Designing a minibinder against a TY-Chap N-terminal domain-containing protein

Target sequence: MQQQEHTAAVIARALDKLISEGTDGSYLIVAIDEVYFQFLSIGDLQQRWLYCEAVSNEFLPEGQKLEPEQITALTLLGFVETVETPNYSCDFNISDSAVLADIGRMTLQVFATIYLCPSDSEVDIDLHIEESPPELRLDD

Starting binder: PPSERAYGSPATRARVRYPAQIRILNKRLRRRRGRPLSEAEREALLDLVERGDYAAFARLAERLRRQ

Predicted complex (target, then binder):
């Protein structure tokens, strides 16, 4: 019970760092084995968004593939399947820091209730902050 | 959607996406065979991502996972 609260708080802090410090090429990966979310900080001048990918059957091992009912549950949370990405994706508008805590709790709930990861699973949290985005180089 | 406007070109989006799949595959290979992707394996996967051939990427990744 309290371990999940602590993990959700760690995710929220990592998301806050991604938004505040991240540039193009920066990401946060939250994973249990082959099941993952990848977050990117996106947005325009005045508004921050997080782009989130949740792993799809394209990349899941055969014994872990989602059933149609599980895919429907992802869709109800706002995740979409498009021909442009092999994963499910969702955009989150970051209006305040409370949204980040909600996202942290949501990822843990999705691991448990949609991907059916065991409750004692180790959550791997990997934040990468890119300091020199490739598109800013003068070699193009 | 905002992700399309805020996300840059299709090539840029592809480059940002592939780190998760490669990191996760490396972890699995370290556990299973004691070492991560070889340079040749990694280059093959990256070439597929840069071309946007995600179906071929997924098939190669699945084949590597079974080793």
């Amino acid at each position: 019970m309290q371990q999940q609260e602590h993990t959700a708080a760690v995710i929220a802090r990592a998301l806050d760092k991604l938004i505040s410090e991240g540039t193009d090429g920066s990401y946060l990966i939250v994973a249990i084995d082959e099941v993952y979310f990848q977050f990117l900080s996106i947005g325009d001048l005045q508004q921050r968004w997080l782009y989130c990918e949740a792993v799809s059957n394209e990349f899941l091992p055969e014994g872990q593939k989602l059933e149609p009912e599980q895919i429907t549950a992802l869709t109800l949370l706002g995740f979409v399947e498009t021909v442009e990405t092999p994963n499910y994706s969702c955009d989150f508008n970051i209006s305040d820091s409370a949204v980040l805590a909600d996202i942290g709790r949501m990822t843990l709930q999705v691991f448990a209730t949609i991907y059916l990861c065991p409750s004692d699973s180790e959550v791997d949290i990997d934040l990468h902050i890119e300091e020199s985005p490739p598109e800013l180089r003068l070699d193009d | 959607p905002p992700s399309e406007r805020a996300y840059g070109s299709p090539a840029t989006r592809a480059r940002v996406r592939y780190p998760a799949q490669i990191r996760i595959l490396n972890k699995r290979l370290r556990r299973r065979r004691g070492r991560p992707l070889s340079e040749a394996e990694r280059e093959a996967l990256l070439d597929l991502v840069e071309r946007g051939d995600y179906a071929a990427f997924a098939r190669l990744a699945e084949r590597l996972r079974r080793q």

All structures and binding changes here are computed predictions, not measurements.

Problem: I only have budget for variants predicted to improve binding. Does R28->K, in the binder's second helix, qualify?

Solution: It doesn't; predicted binding is flat. The starting binder has no reliable placement on the target, and trading one positive side chain for another doesn't supply one. The start remains the parent sequence, meaning the best design so far.

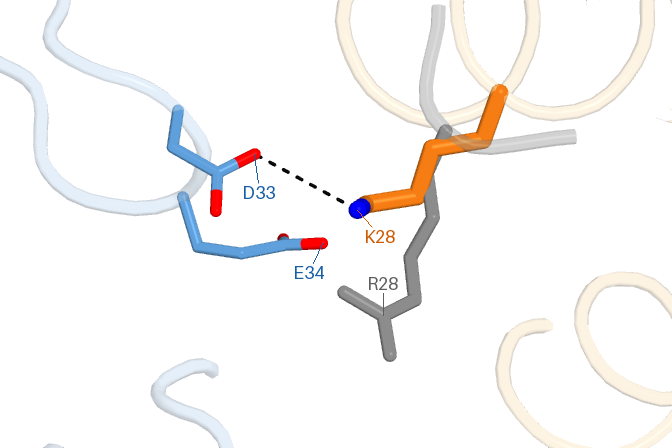
Binder R28->K near target D33 and E34, with the old side chain gray, the new one orange and target residues blue. Only one of the repeated predictions is pictured each time, with dashes for its possible hydrogen bonds; the description keeps to bonds found in a majority of the models.

Problem: Would you kindly tell me whether the P2->I variant is predicted to bind more tightly or more loosely than the parent sequence?

Solution: Neither; it is expected to bind about as well. Isoleucine offers more hydrophobic surface at the start of the first helix, but the binder's position stays uncertain.

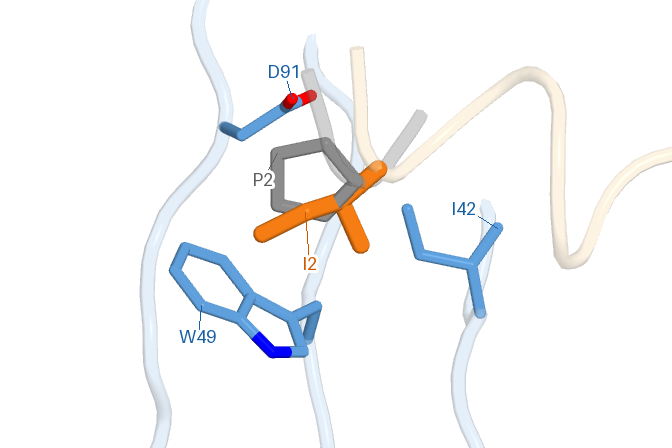
Binder P2->I with target I42, W49 and D91.

Problem: Tell me whether A6->M leaves predicted binding better or worse.

Solution: Neither; it looks about equal. A long, flexible side chain in the first helix doesn't settle the binder onto the target.

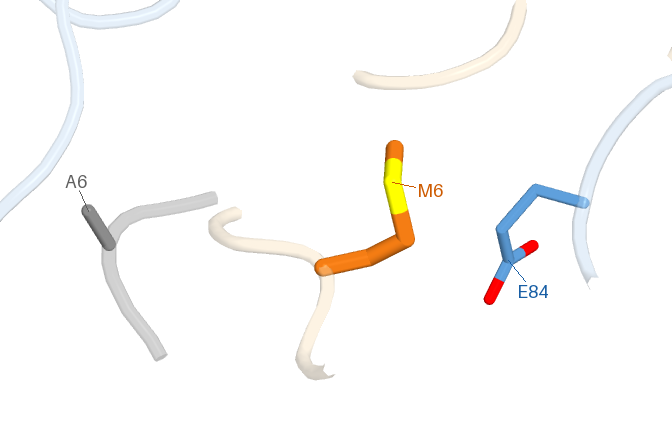
Binder A6->M near target E84, with the old binder laid onto the new pose.

Problem: Does A6->V earn a place in my budget?

Solution: It doesn't; computed binding is flat. Short, branched valine does no more than methionine, and there are still no dependable contacts to compare.

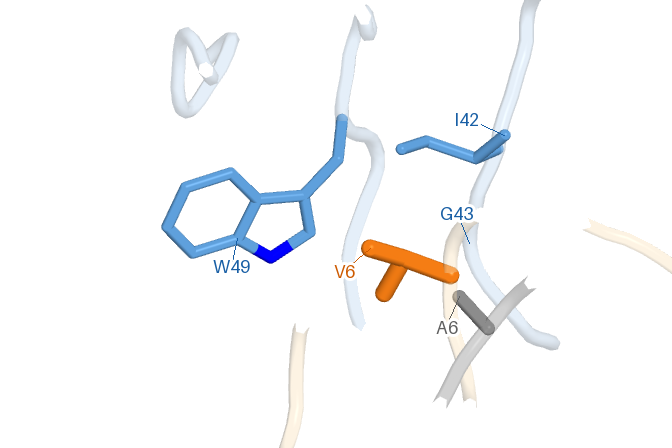
Binder A6->V with target I42, G43 and W49.

Problem: Is the I24->P variant expected to bind more tightly or more loosely?

Solution: More loosely, by the prediction. Neither version docks convincingly, so contacts can't explain the drop. Proline lacks the backbone NH that a helix needs for hydrogen bonding, and it may disrupt the second helix.

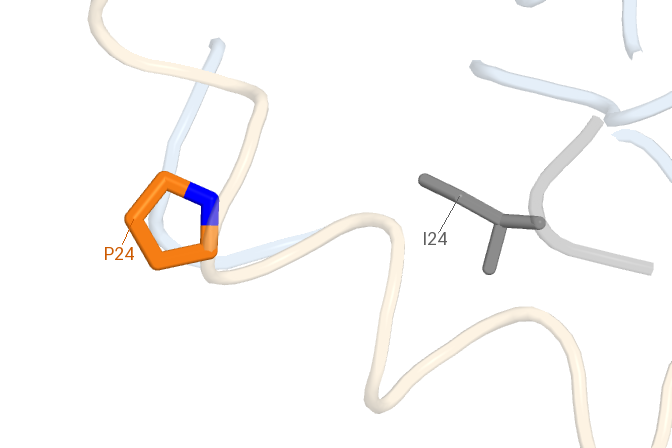
Binder I24->P, with the old binder laid onto the new pose and no target residue close enough to draw.

Problem: Tell me whether P19->L makes modelled binding better or worse.

Solution: Far better, and the binder now takes up a definite pose. L19 itself only grazes target Y27, which seems too little to account for the gain. More likely, removing a proline lets the second helix form properly and present its other side chains. P19->L joins the parent sequence.

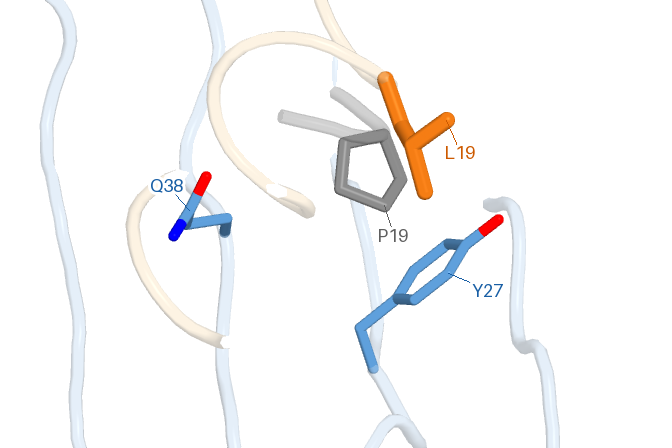
Binder P19->L with target Y27 and Q38.

Problem: I can only afford predicted gains. Does R17->I qualify?

Solution: It doesn't; predicted binding falls sharply. Binder R17 forms a salt bridge with target E53, makes a backbone hydrogen bond to Q38 and rests against F59 and P86. With isoleucine, the pose becomes unreliable. Lost charge pairing or the stiff, branched shape could be responsible; this variant alone can't separate them.

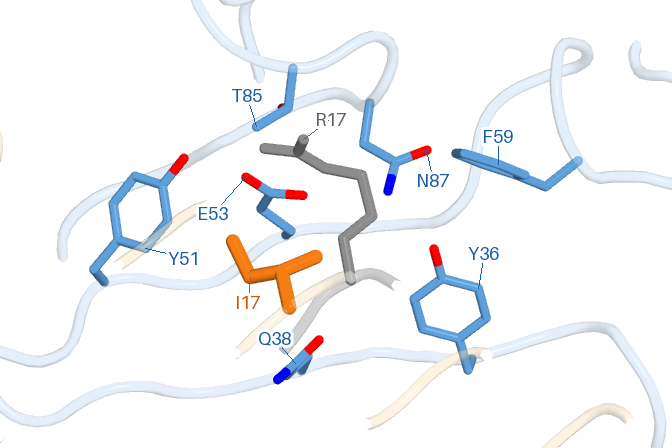
Binder R17->I with target Y36, Q38, Y51, E53, F59, T85 and N87.

Problem: Could you tell me whether R17->A is expected to tighten or loosen binding?

Solution: It tightens predicted binding. Alanine gives up the links to target E53 and Q38 but keeps touching F59 and P86. The pose shifts: binder V16 gains a backbone hydrogen bond to target Q38 as binder R13 loses one. Binder P2 and P10 reach target I42 and E84, respectively, while R13 leaves target Y51 and V16 leaves target Y27.

The salt bridge is therefore dispensable, and isoleucine's problem is probably shape. Alanine is small and favors helices, and arginine can bend out of the way, whereas isoleucine carries its bulk next to the backbone. R17->A is carried forward.

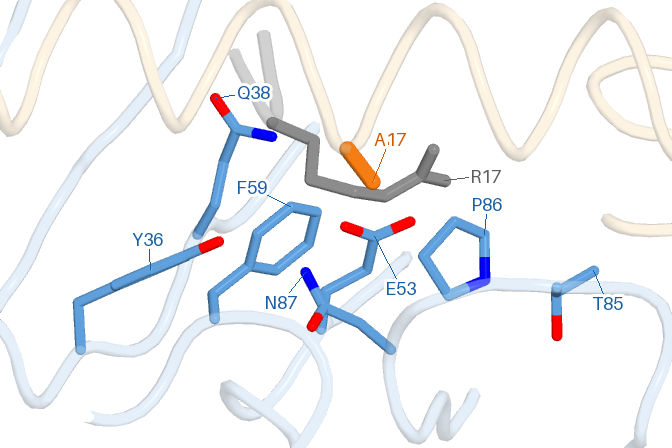
Binder R17->A with target Y36, Q38, E53, F59, T85, P86 and N87.

Problem: Does Y18->N leave computed binding better or worse?

Solution: Far worse. Binder Y18 lies against target F59, while the small, polar asparagine only brushes Q38, F59 and T85. The binder shifts, and its A20, Q21 and K27 pick up target I29, Y36 and D124, respectively. However, binder A17 loses target F59 and P86, and binder Y7 loses target L40. The aromatic ring seems to hold the helix against these target loops.

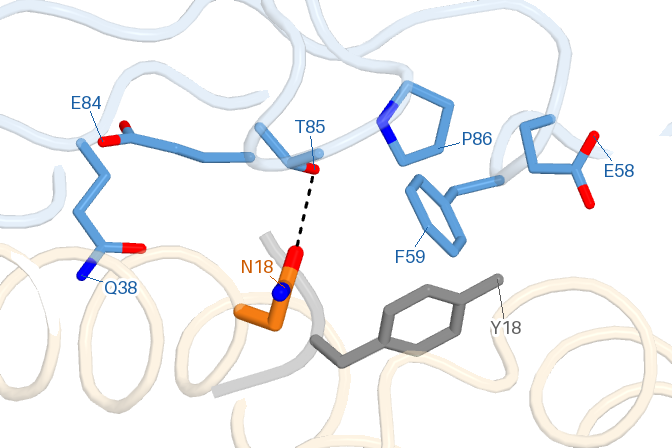
Binder Y18->N with target Q38, E58, F59, E84, T85 and P86.

Problem: Is R23->G worth funding on its predicted binding?

Solution: It isn't; predicted binding drops steeply. Binder R23 lies across target Y27 and I29 and hydrogen bonds to Q38. Glycine keeps none of this and may also loosen the helix. In the shifted pose, binder Y7 gains target W49, L50 and D91, but binder V16, A17 and K27 lose their respective links to target Q38, P86 and D126.

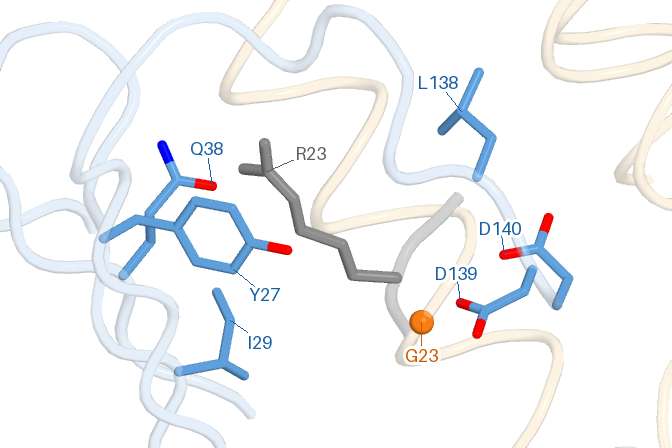
Binder R23->G with target Y27, I29, Q38, L138, D139 and D140.

Problem: Would the R23->L variant be expected to bind more tightly or more loosely?

Solution: Much more loosely in the prediction, with no trustworthy pose left. Leucine is hydrophobic and suits a helix, but it can't hydrogen bond to target Q38. Together with glycine, this suggests that the site wants both arginine's long stem and its polar tip.

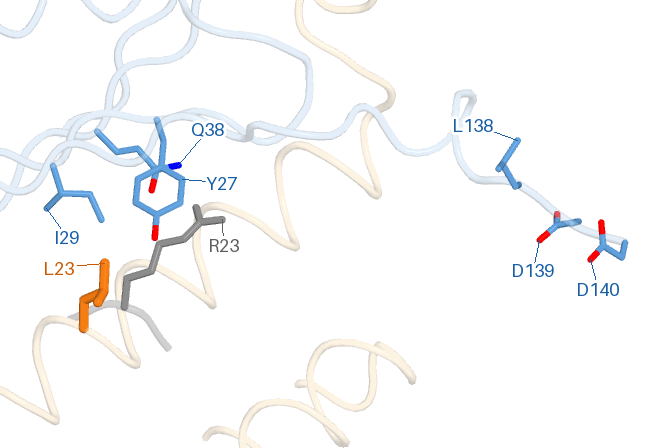
Binder R23->L with target Y27, I29, Q38, L138, D139 and D140.

Problem: Tell me whether P2->S leaves predicted binding better or worse.

Solution: Far worse. Binder P2 nestles against target I42 and W49, and with serine the binder no longer docks reliably. Proline is well tolerated at the start of a helix, and its nonpolar ring probably suits this patch better than a hydroxyl does.

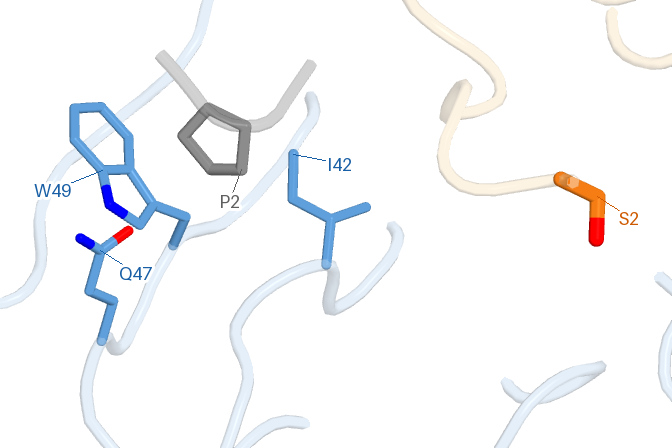
Binder P2->S with target I42, Q47 and W49, the variant laid onto the earlier design's pose.

Problem: My budget covers only predicted improvements. Does Y7->L qualify?

Solution: It qualifies; predicted binding goes up. Binder Y7 touches target L40, I42 and Y51, whereas leucine keeps only Y51. Binder S3 now meets target Y51, and binder P2 trades target I42 for D91, while binder A17 loses target F59. The contacts don't clearly explain the gain, though a smaller side chain may let the first helix sit more comfortably. Y7->L enters the parent sequence.

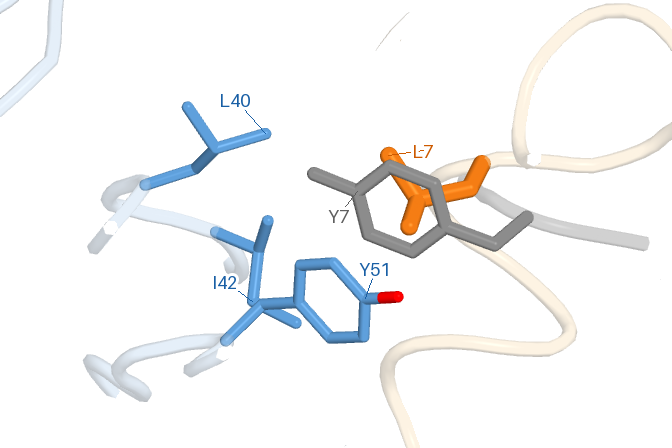
Binder Y7->L with target L40, I42 and Y51.

Problem: Please tell me whether L19->K is predicted to bind more tightly or more loosely.

Solution: Neither; it is expected to bind about as well. In the current pose, neither side chain has a lasting contact with the target. Both suit helices, which supports the idea that the earlier gain here comes from removing proline. L19 stays.

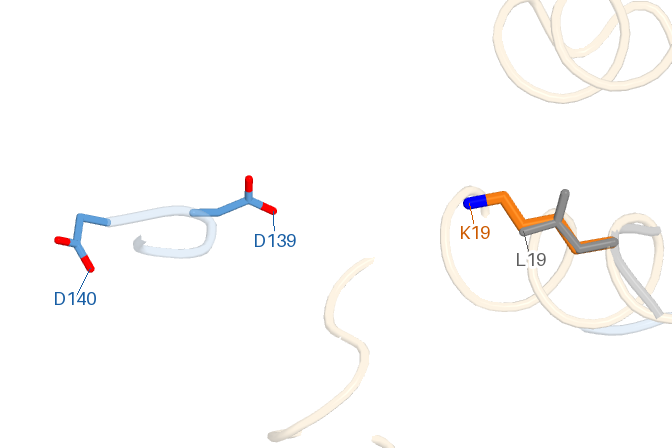
Binder L19->K with target D139 and D140.

Problem: Does N26->S make modelled binding better or worse?

Solution: Neither; it looks about equal. Although it is on the second helix, this position engages the target with neither polar side chain, so N26 stays.

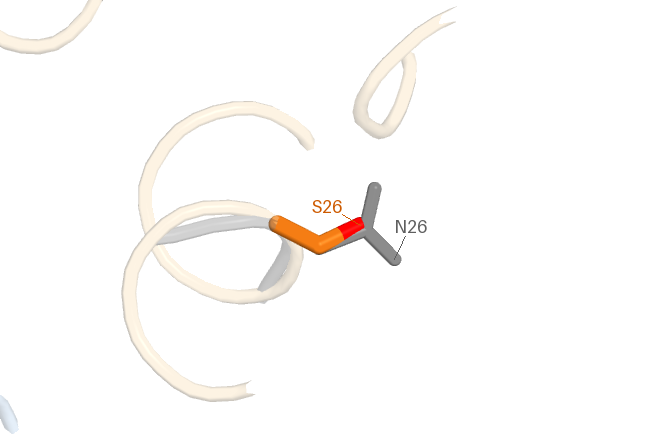
Binder N26->S, with no target residue close enough to draw.

Problem: Does L7->P make the cut as a predicted improvement?

Solution: It doesn't; computed binding falls a long way. Binder L7 leans on target Y51, and with proline the whole pose is in doubt. Tyrosine and leucine both support docking here, so proline probably distorts the first helix.

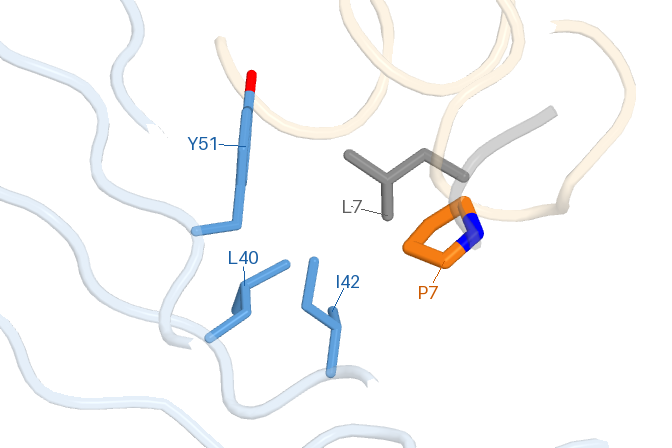
Binder L7->P with target L40, I42 and Y51, the variant laid onto the earlier design's pose.

Problem: Is the S3->R variant expected to hold the target more tightly or more loosely?

Solution: More loosely, according to the prediction. Binder S3 touches target Y51 and hydrogen bonds to D91 through both backbone and side chain. Arginine lies against D91 and forms a salt bridge with it, but gives up those hydrogen bonds and the Y51 contact, and binder P2 loses D91 too. Serine's close fit appears to matter more than charge pairing.

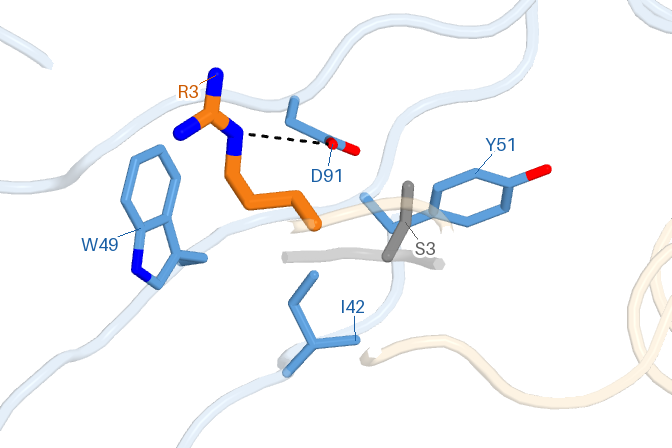
Binder S3->R with target I42, W49, Y51 and D91.

Problem: Tell me whether L46->V leaves predicted binding better or worse.

Solution: Neither; it looks about equal. This position in the binder's third helix makes no consistent target contact with either side chain, so L46 stays.

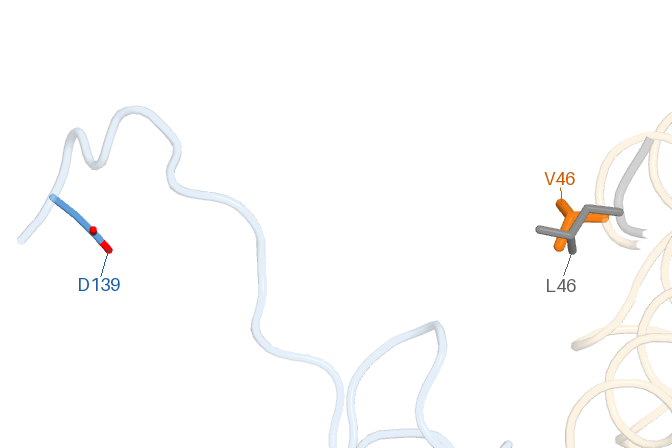
Binder L46->V with target D139.

The best design overall carries the mutations P19->L, R17->A and Y7->L. It has a confidently modelled interface and is predicted to bind far better than the start.

Final binder: PPSERALGSPATRARVAYLAQIRILNKRLRRRRGRPLSEAEREALLDLVERGDYAAFARLAERLRRQ

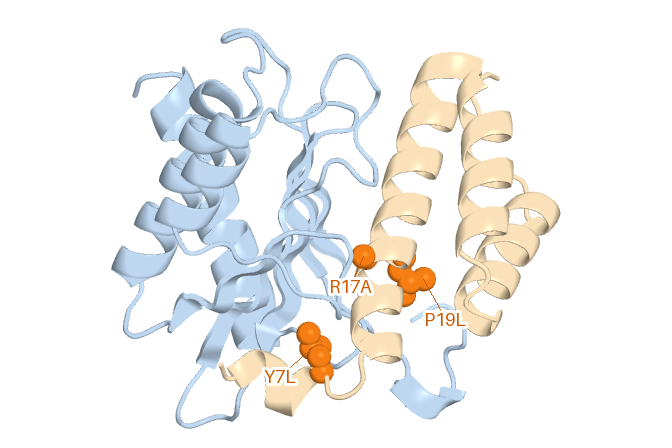
The whole final complex, with the target pale blue, the binder pale orange and side chains that differ from the start as orange spheres.

The predictions favor two intact helices lying across the target's strands and neighboring loops. On the binder's first helix, they favor a nonpolar P2 against target W49, a small hydrogen-bonding S3 at target D91, and leucine over tyrosine at position 7, beside target Y51.

On the binder's second helix, they favor a small A17 at target P86, an aromatic Y18 on target F59 and P86, and a long, polar-tipped R23 spanning target Y27, I29 and Q38. Binder R28, R31 and R65 add salt bridges to target D33 and E34, though their value in this pose is untested. Binder positions 26 and 46 tolerate the swaps tried, and 19 takes leucine or lysine.

The predictions argue against proline at binder positions 7, 19 and 24, branched bulk at 17, and shorter replacements for Y18 or R23. They also caution against chasing salt bridges at the expense of fit: at both 3 and 17, a small residue does better than an arginine that forms one.